The target is the ribosomal subunit interface protein of Pseudoxanthomonas wuyuanensis.

Target sequence: MTPFPLKITFQGMDASPALQADIEQHAAKLERFAPRLTACSVSVQQSERRHQKGNRYLVRIHATLPGGEIEAGHTAAPDRSHEDPYVAVRDAFTALRRQLEDFVRIQRGDVKRHSLASPPP

Starting nanobody, numbered sequentially along the chain rather than by an antibody scheme: QVQLQESGGGLEQPGGSLRLSCATSGVLSRFDAVGWYRQAPGKQRELVATFSRGGSTKYADFVEGRFTISRDNAKNTVYLQMNGLRPEDTAVYYCHAALIYDGGENRIKYWGQGTQVTVSS

Structure prediction before any mutation:
Amino acid sequence: MTPFPLKITFQGMDASPALQADIEQHAAKLERFAPRLTACSVSVQQSERRHQKGNRYLVRIHATLPGGEIEAGHTAAPDRSHEDPYVAVRDAFTALRRQLEDFVRIQRGDVKRHSLASPPP
Amino acid sequence: QVQLQESGGGLEQPGGSLRLSCATSGVLSRFDAVGWYRQAPGKQRELVATFSRGGSTKYADFVEGRFTISRDNAKNTVYLQMNGLRPEDTAVYYCHAALIYDGGENRIKYWGQGTQVTVSS
Repeated sequence: MTPFPLKITFQGMDASPALQADIEQHAAKLERFAPRLTACSVSVQQSERRHQKGNRYLVRIHATLPGGEIEAGHTAAPDRSHEDPYVAVRDAFTALRRQLEDFVRIQRGDVKRHSLASPPP
Repeated sequence: QVQLQESGGGLEQPGGSLRLSCATSGVLSRFDAVGWYRQAPGKQRELVATFSRGGSTKYADFVEGRFTISRDNAKNTVYLQMNGLRPEDTAVYYCHAALIYDGGENRIKYWGQGTQVTVSS
């Protein structure tokens, strides 16, 4: 039972129960870092190179929280890791986690509550 | 804590003016982009105007020189001066602030509650 609604959508490919279970496992780990998530939507798009080789997977995550939202999972520089959908999922959730940590820190006012002489923990 | 509070909306006649304000309890200059979006009934939320961290401004094409975005960093407030109002400007106007990651597709987005602007003849 997830603590927040999770929607998983597949585009350009059939739904994969194994990949869906992997996404659910990653999403479940978010509770510890962002207990105020209100919804999470994960889109897995298979980008077919219609002529020869190398399917690529784009995983996009949209997360909502009180007062804001986060879009994660894109990278400016494509690499070969996106040829493996499990790696694409892992990378998207890694990016989401970093952005969630920033969102939570800013929402709590930690930057305002710490002196400028002390770096954030 | 980031909170965005809009004010200044209301009912106007075509050709009229309104000034929208968005006050924040946080440091406005910390965001990579701040500005205004709007959403008319049945339409998607669309950009109206933004300020970047570097001081550049951008306006949607439909603005056609009628609106001016400005900010006061000492007051942590962003403004939208709306002149020459038209019925198609009727929408909820949202204050928006963003932190931008990895070339612009990965974002933390903060939204205000919105203020209604209604232009009726």

Every structure and binding outcome here is a computed prediction, with no experimental measurement behind it.

Would changing the binder's tyrosine 110 to leucine give a variant preferred over the starting sequence for engaging the target? Yes, it is predicted to bind better, and it becomes the parent sequence, on which the next replacement is made. Both side chains at this CDR3 position rest against the target's helical Phe103, and the binder's Leu99 now also meets target Ile106. A smaller, purely nonpolar side chain may let the loop settle more snugly on this hydrophobic surface.

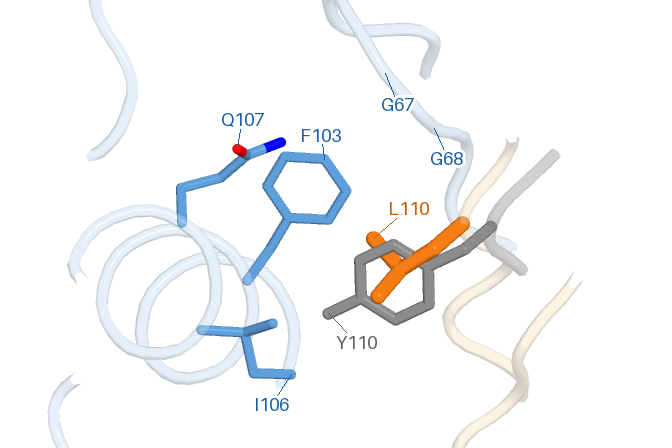
Tyrosine 110 (gray) to leucine (orange), with target residues including Phe103, Ile106 and Gln107 in blue. The close-ups each come from a single predicted structure, whose polar contacts are dashed; the text follows the consensus of the predictions, so the two can differ.

Would the binder be expected to bind better or worse after changing lysine 109 to arginine? Neither, it should be similar, so the parent sequence stays. Either residue in this CDR3 position lies against target Glu69 and pairs with it backbone to backbone. Arginine lacks lysine's salt bridge to target Glu71, which suggests that the bridge adds little.

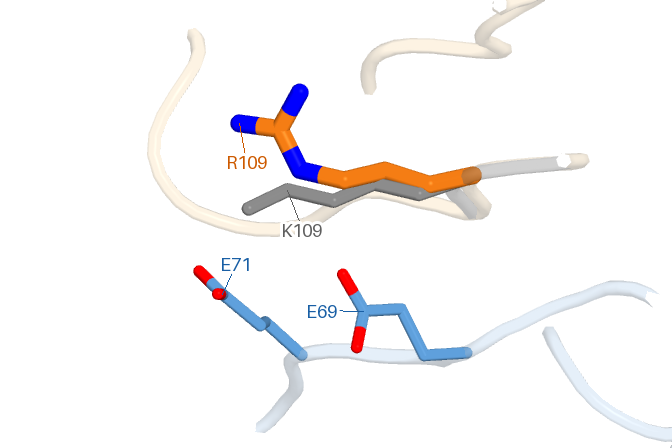
Lysine 109 to arginine, beside target Glu69 and Glu71.

Is the arginine 30 to isoleucine variant a poorer binder in the model? No, it is predicted to be a better one, and this round supplies a new parent sequence. Arg30, in CDR1, has no lasting contact with the target. Isoleucine nestles against target Val111 and makes a backbone hydrogen bond to target Arg113. The gain may come from the added nonpolar contact, from removing a positive charge near the target's arginines, or both.

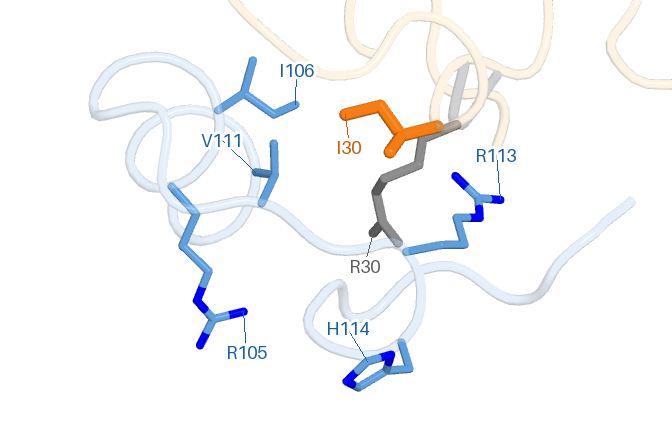
Arginine 30 to isoleucine, near target Arg105, Val111 and Arg113.

Assume tyrosine 101 is changed to glutamate. Is binding predicted to drop? Yes, sharply, and the replacement is discarded. This CDR3 tyrosine lies on the target's helical Gln99 and hydrogen-bonds to target Asp102. Glutamate forms a salt bridge with target Arg98 but brings its negative charge close to that aspartate. Binder Asn106 and Ile108 also lose touch with target Ala72 and Ile70, respectively. Repulsion and the loss of tyrosine's contacts probably outweigh the new bridge.

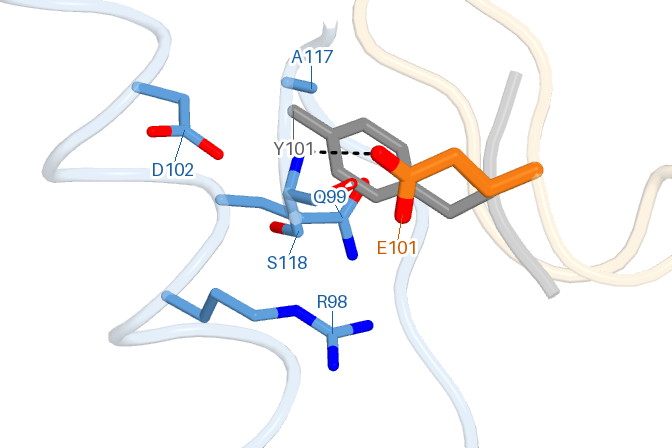
Tyrosine 101 to glutamate, with target Arg98, Gln99 and Asp102.

Would the isoleucine 108 to valine variant be preferred over the parent sequence? No, neither is predicted to bind better, and isoleucine stays. This CDR3 residue sits between the target's strand residue Ile70 and its helical Gln99, Asp102 and Phe103. Valine, a carbon shorter, keeps these contacts except the one with the aspartate, while the binder's own Asp102 loses a salt bridge to target Arg98. A smaller side chain with the same branching seems sufficient.

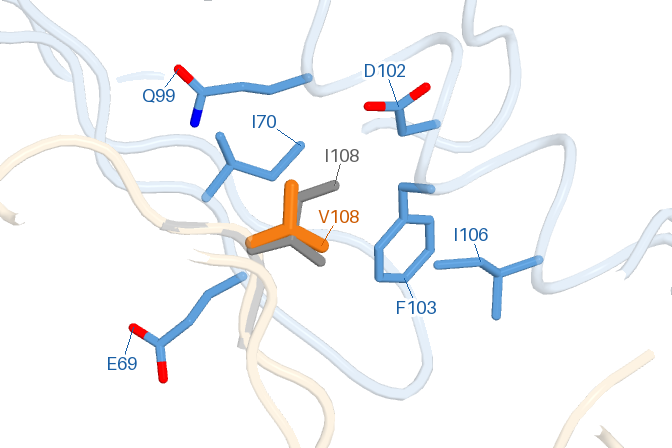
Isoleucine 108 to valine, among target Ile70, Gln99, Asp102 and Phe103.

Does modelled binding get better or worse on changing isoleucine 100 to leucine? Better, and the variant takes over as the parent sequence. Neither residue at this CDR3 position holds a steady contact with the target, though binder Arg107 now leans on target Glu71. Leucine may subtly reshape the loop, but the contacts do not establish the cause.

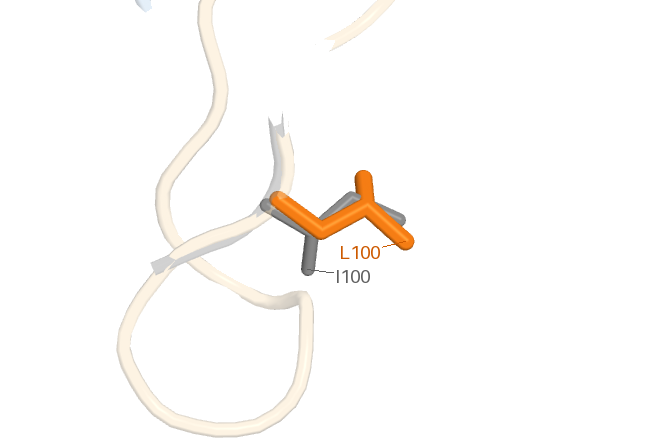
Isoleucine 100 to leucine, with no target residue near enough to draw.

Is the isoleucine 108 to methionine variant predicted to be a poorer binder than the parent sequence? Yes, poorer, so it is set aside. Methionine still touches target Ile70, Asp102 and Phe103, but trades Gln99 for Ile106. Binder Glu105 loses its backbone hydrogen bond to target Arg60, and binder Arg107 no longer rests on target Glu71. Since valine is tolerated, the site appears to suit a compact, branched side chain more than a long, flexible one.

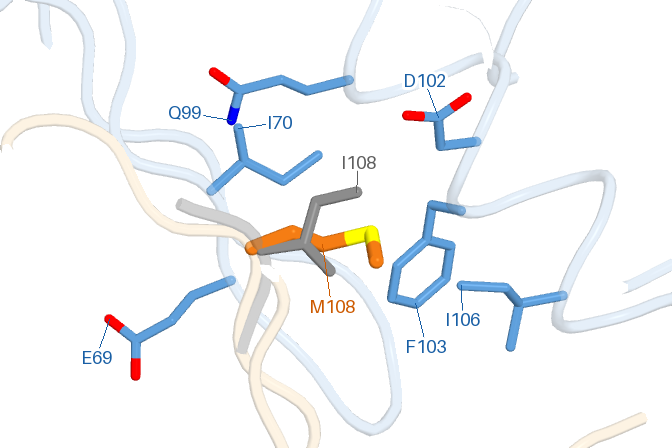
Isoleucine 108 to methionine, among target Ile70, Gln99, Phe103 and Ile106.

Suppose the replacement is serine 29 to asparagine. Is binding predicted to drop? No, it is predicted to stay level, and the parent sequence is retained. Neither small polar residue at this CDR1 position engages the target persistently, so there is presumably little to gain or lose.

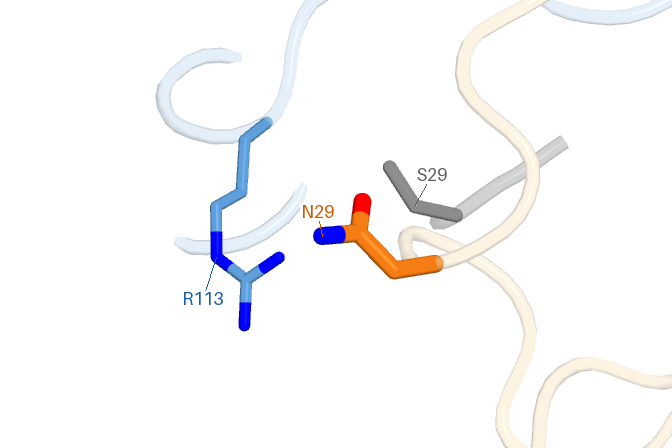
Serine 29 to asparagine, near target Arg113.

Would the asparagine 106 to tyrosine variant be favored for engaging the target? No, the parent sequence is predicted to bind far better and is kept. Asn106, in CDR3, lies on target Ala72 and hydrogen-bonds to Arg60 and the backbone of Gly73, all in strands. Tyrosine keeps Ala72 and reaches the helical Ala95 and Gln99, but makes neither hydrogen bond.

The surrounding loop changes too. Binder Glu105 exchanges its bond to target Arg60 for backbone pairing with Gly73 and His74, and binder Asp102 and Arg107 stop resting on target Thr75 and Glu71. The bulky ring likely disturbs a close polar fit that the new contacts cannot replace.

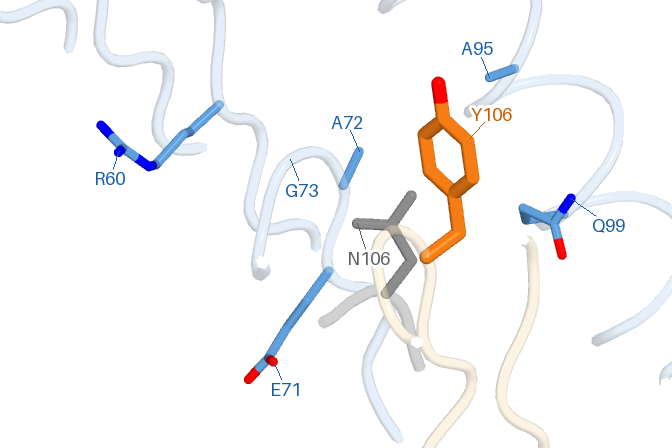
Asparagine 106 to tyrosine, with target Arg60, Ala72, Gly73, Ala95 and Gln99.

Would the binder be expected to fare better or worse after changing its aspartate 102 to asparagine? Worse, apparently, so aspartate stays. This CDR3 residue sits against Thr75 in a target loop, whereas asparagine only grazes His74, Thr75, Ala76 and Pro121. Binder Arg107 also loses its side-on contact with target Glu71. The two side chains are nearly the same shape, so the charge may help hold the loop in place.

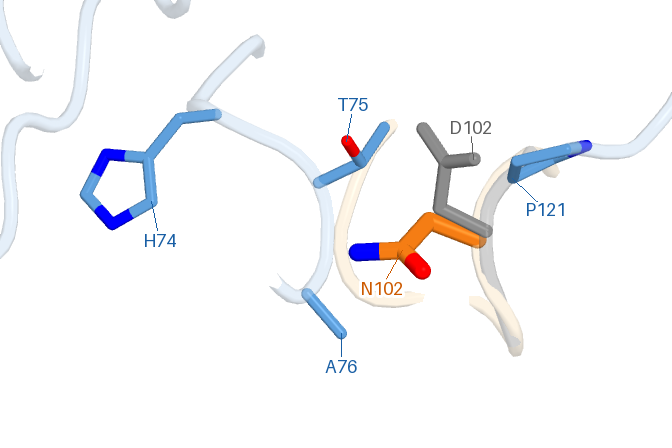
Binder aspartate 102 to asparagine, near target His74, Thr75, Ala76 and Pro121.

Is the leucine 99 to tyrosine variant a poorer binder in the model? No, it is predicted to be equivalent, and the round leaves the parent sequence unchanged. This CDR3 leucine touches target Ile106 and Leu116, while tyrosine touches Arg113 and Leu116. Binder Arg107 gains a salt bridge with target Glu71, but binder Asp102 leaves target Thr75 and binder Ile108 leaves target Ile70 and Gln99. The gains and losses seem to cancel.

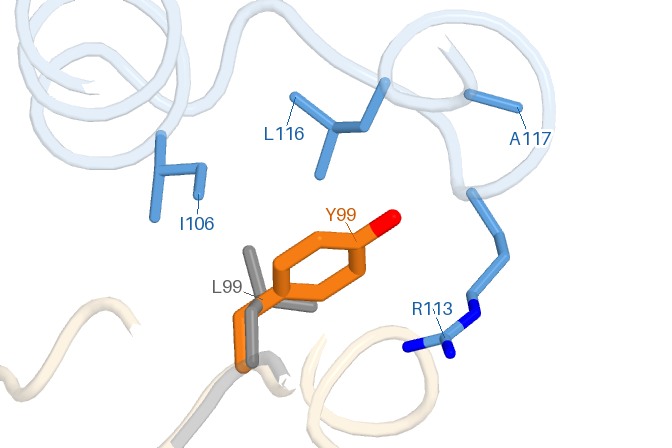
Leucine 99 to tyrosine, with target Ile106, Arg113 and Leu116.

Assume arginine 107 is changed to lysine. Is binding predicted to fall? No, it should hold level, and arginine is retained. Both residues at this CDR3 position pair backbone to backbone with target Glu71, lie against it, and make a backbone hydrogen bond to target Gln99. These contacts apparently do not depend on which long, positive side chain is present.

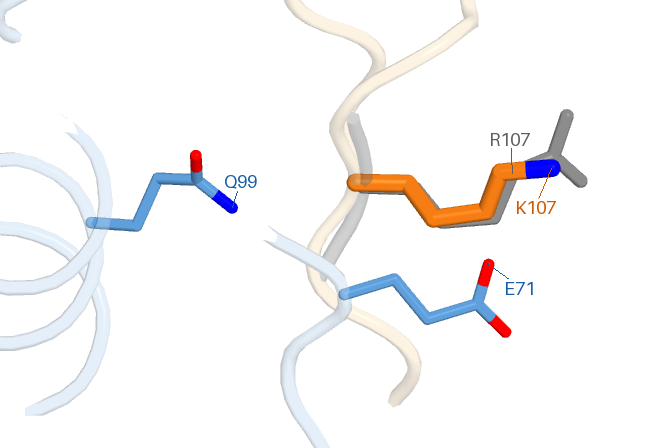
Arginine 107 to lysine, beside target Glu71 and Gln99.

Would the tyrosine 101 to phenylalanine variant be preferred over the parent sequence? No, the parent is predicted to bind better and stays. Without the hydroxyl, the ring still meets target Ser118 but loses the hydrogen bond to target Asp102 and the contact with Gln99. Binder Ile108 also trades target Ile70 for Ile106. Taken with the larger predicted loss for glutamate, this suggests that both the ring and its hydroxyl contribute.

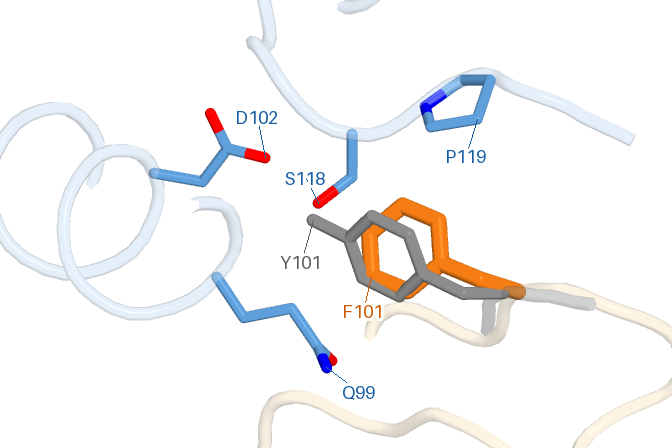
Tyrosine 101 to phenylalanine, with target Gln99, Asp102, Ser118 and Pro119.

Is predicted binding better or worse after changing aspartate 32 to isoleucine? Far worse, and the replacement is dropped. Asp32, in CDR1, forms a salt bridge with target Arg113, which a nonpolar side chain cannot do. The variant cannot be placed reliably on the target, so its contacts are unknown, but losing the charge pair is a plausible part of the cause.

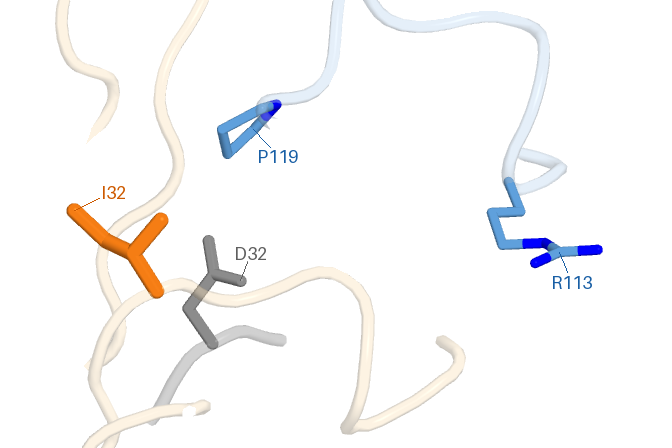
Aspartate 32 to isoleucine, near target Arg113 and Pro119.

Is the asparagine 106 to arginine variant expected to be a poorer binder? Yes, much poorer, so asparagine stays. Arginine keeps the contact with target Ala72 and hydrogen-bonds to Gln99, but gives up the bonds to Arg60 and Gly73. Binder Tyr101 gains a contact with target Pro119 and binder Arg107 a salt bridge with target Glu71, while binder Ile108 loses target Ile70. As with tyrosine, a large side chain seems unable to reproduce asparagine's short hydrogen bonds.

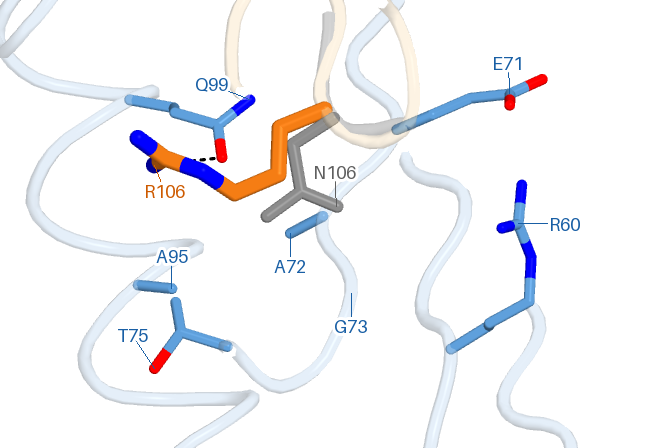
Asparagine 106 to arginine, with target Arg60, Ala72, Gly73 and Gln99.

Suppose the replacement is aspartate 32 to glycine. Is binding predicted to drop? Yes, and the parent sequence stands. Glycine has no stable target contact, and the salt bridge to target Arg113 is gone. Binder Ile30 also loses its backbone hydrogen bond to that arginine, and CDR2 Arg53 moves from it to target Pro120. The aspartate probably holds Arg113 in place for its neighbors. The predicted loss is milder than with isoleucine, whose bulk may carry an extra cost.

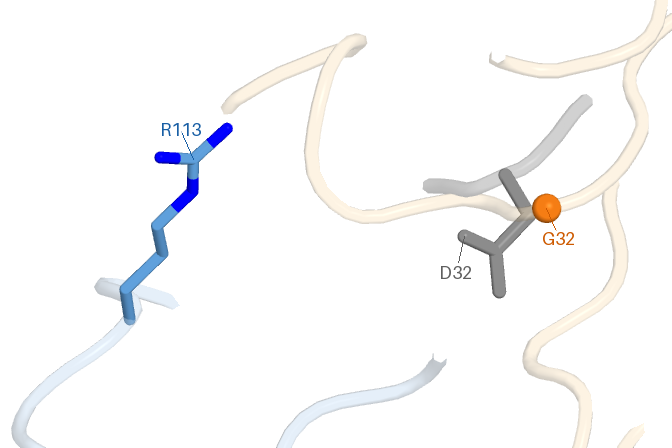
Aspartate 32 to glycine, near target Arg113.

Would the lysine 109 to asparagine variant be favored over the parent sequence? No, neither is predicted to bind better, and lysine stays. Asparagine keeps the backbone pairing and close contact with target Glu69, adds a hydrogen bond to it, and loses the salt bridge to Glu71. Together with the arginine result, this suggests that the backbone matters more here than the charge.

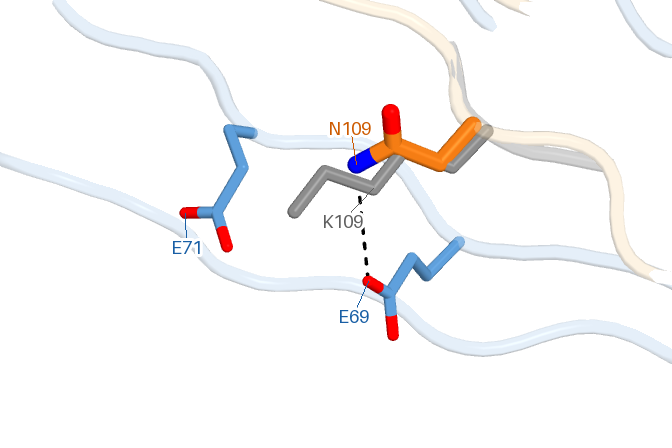
Lysine 109 to asparagine, beside target Glu69 and Glu71.

The best design overall carries tyrosine 110 to leucine, arginine 30 to isoleucine and isoleucine 100 to leucine. It is predicted to bind far better than the starting nanobody, with a confidently modelled interface.

Final sequence: QVQLQESGGGLEQPGGSLRLSCATSGVLSIFDAVGWYRQAPGKQRELVATFSRGGSTKYADFVEGRFTISRDNAKNTVYLQMNGLRPEDTAVYYCHAALLYDGGENRIKLWGQGTQVTVSS

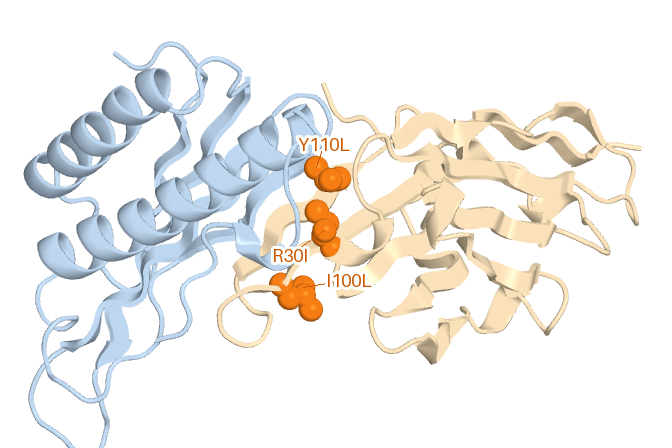
The final complex, with the target pale blue, the binder pale orange and the side chains that differ from the start as orange spheres.

What does this target want from a binder? The predictions favor a CDR3 that runs along the target's strand, with binder positions 107 and 109 pairing through their backbones with Glu71 and Glu69, and framework Trp111 continuing to Gly67. Arginine or lysine serves at 107, and lysine, arginine or asparagine at 109. The neighboring nonpolar surface, including target Ile70 and Phe103, is best met by isoleucine or valine at binder position 108 and leucine at 110. Leucine is also favored at 100, for unclear reasons, while 99 accepts leucine or tyrosine.

The polar positions are more exacting. The models favor binder Asn106 for target Arg60 and Gly73, Tyr101 with its hydroxyl for target Asp102, and the binder's own Asp102 against target Thr75. In CDR1, they favor Asp32 paired with target Arg113 and isoleucine beside it at 30. They argue against bulky residues at binder position 106, a negative charge or a bare phenyl ring at 101, methionine at 108, and removing the charge at 32 or 102.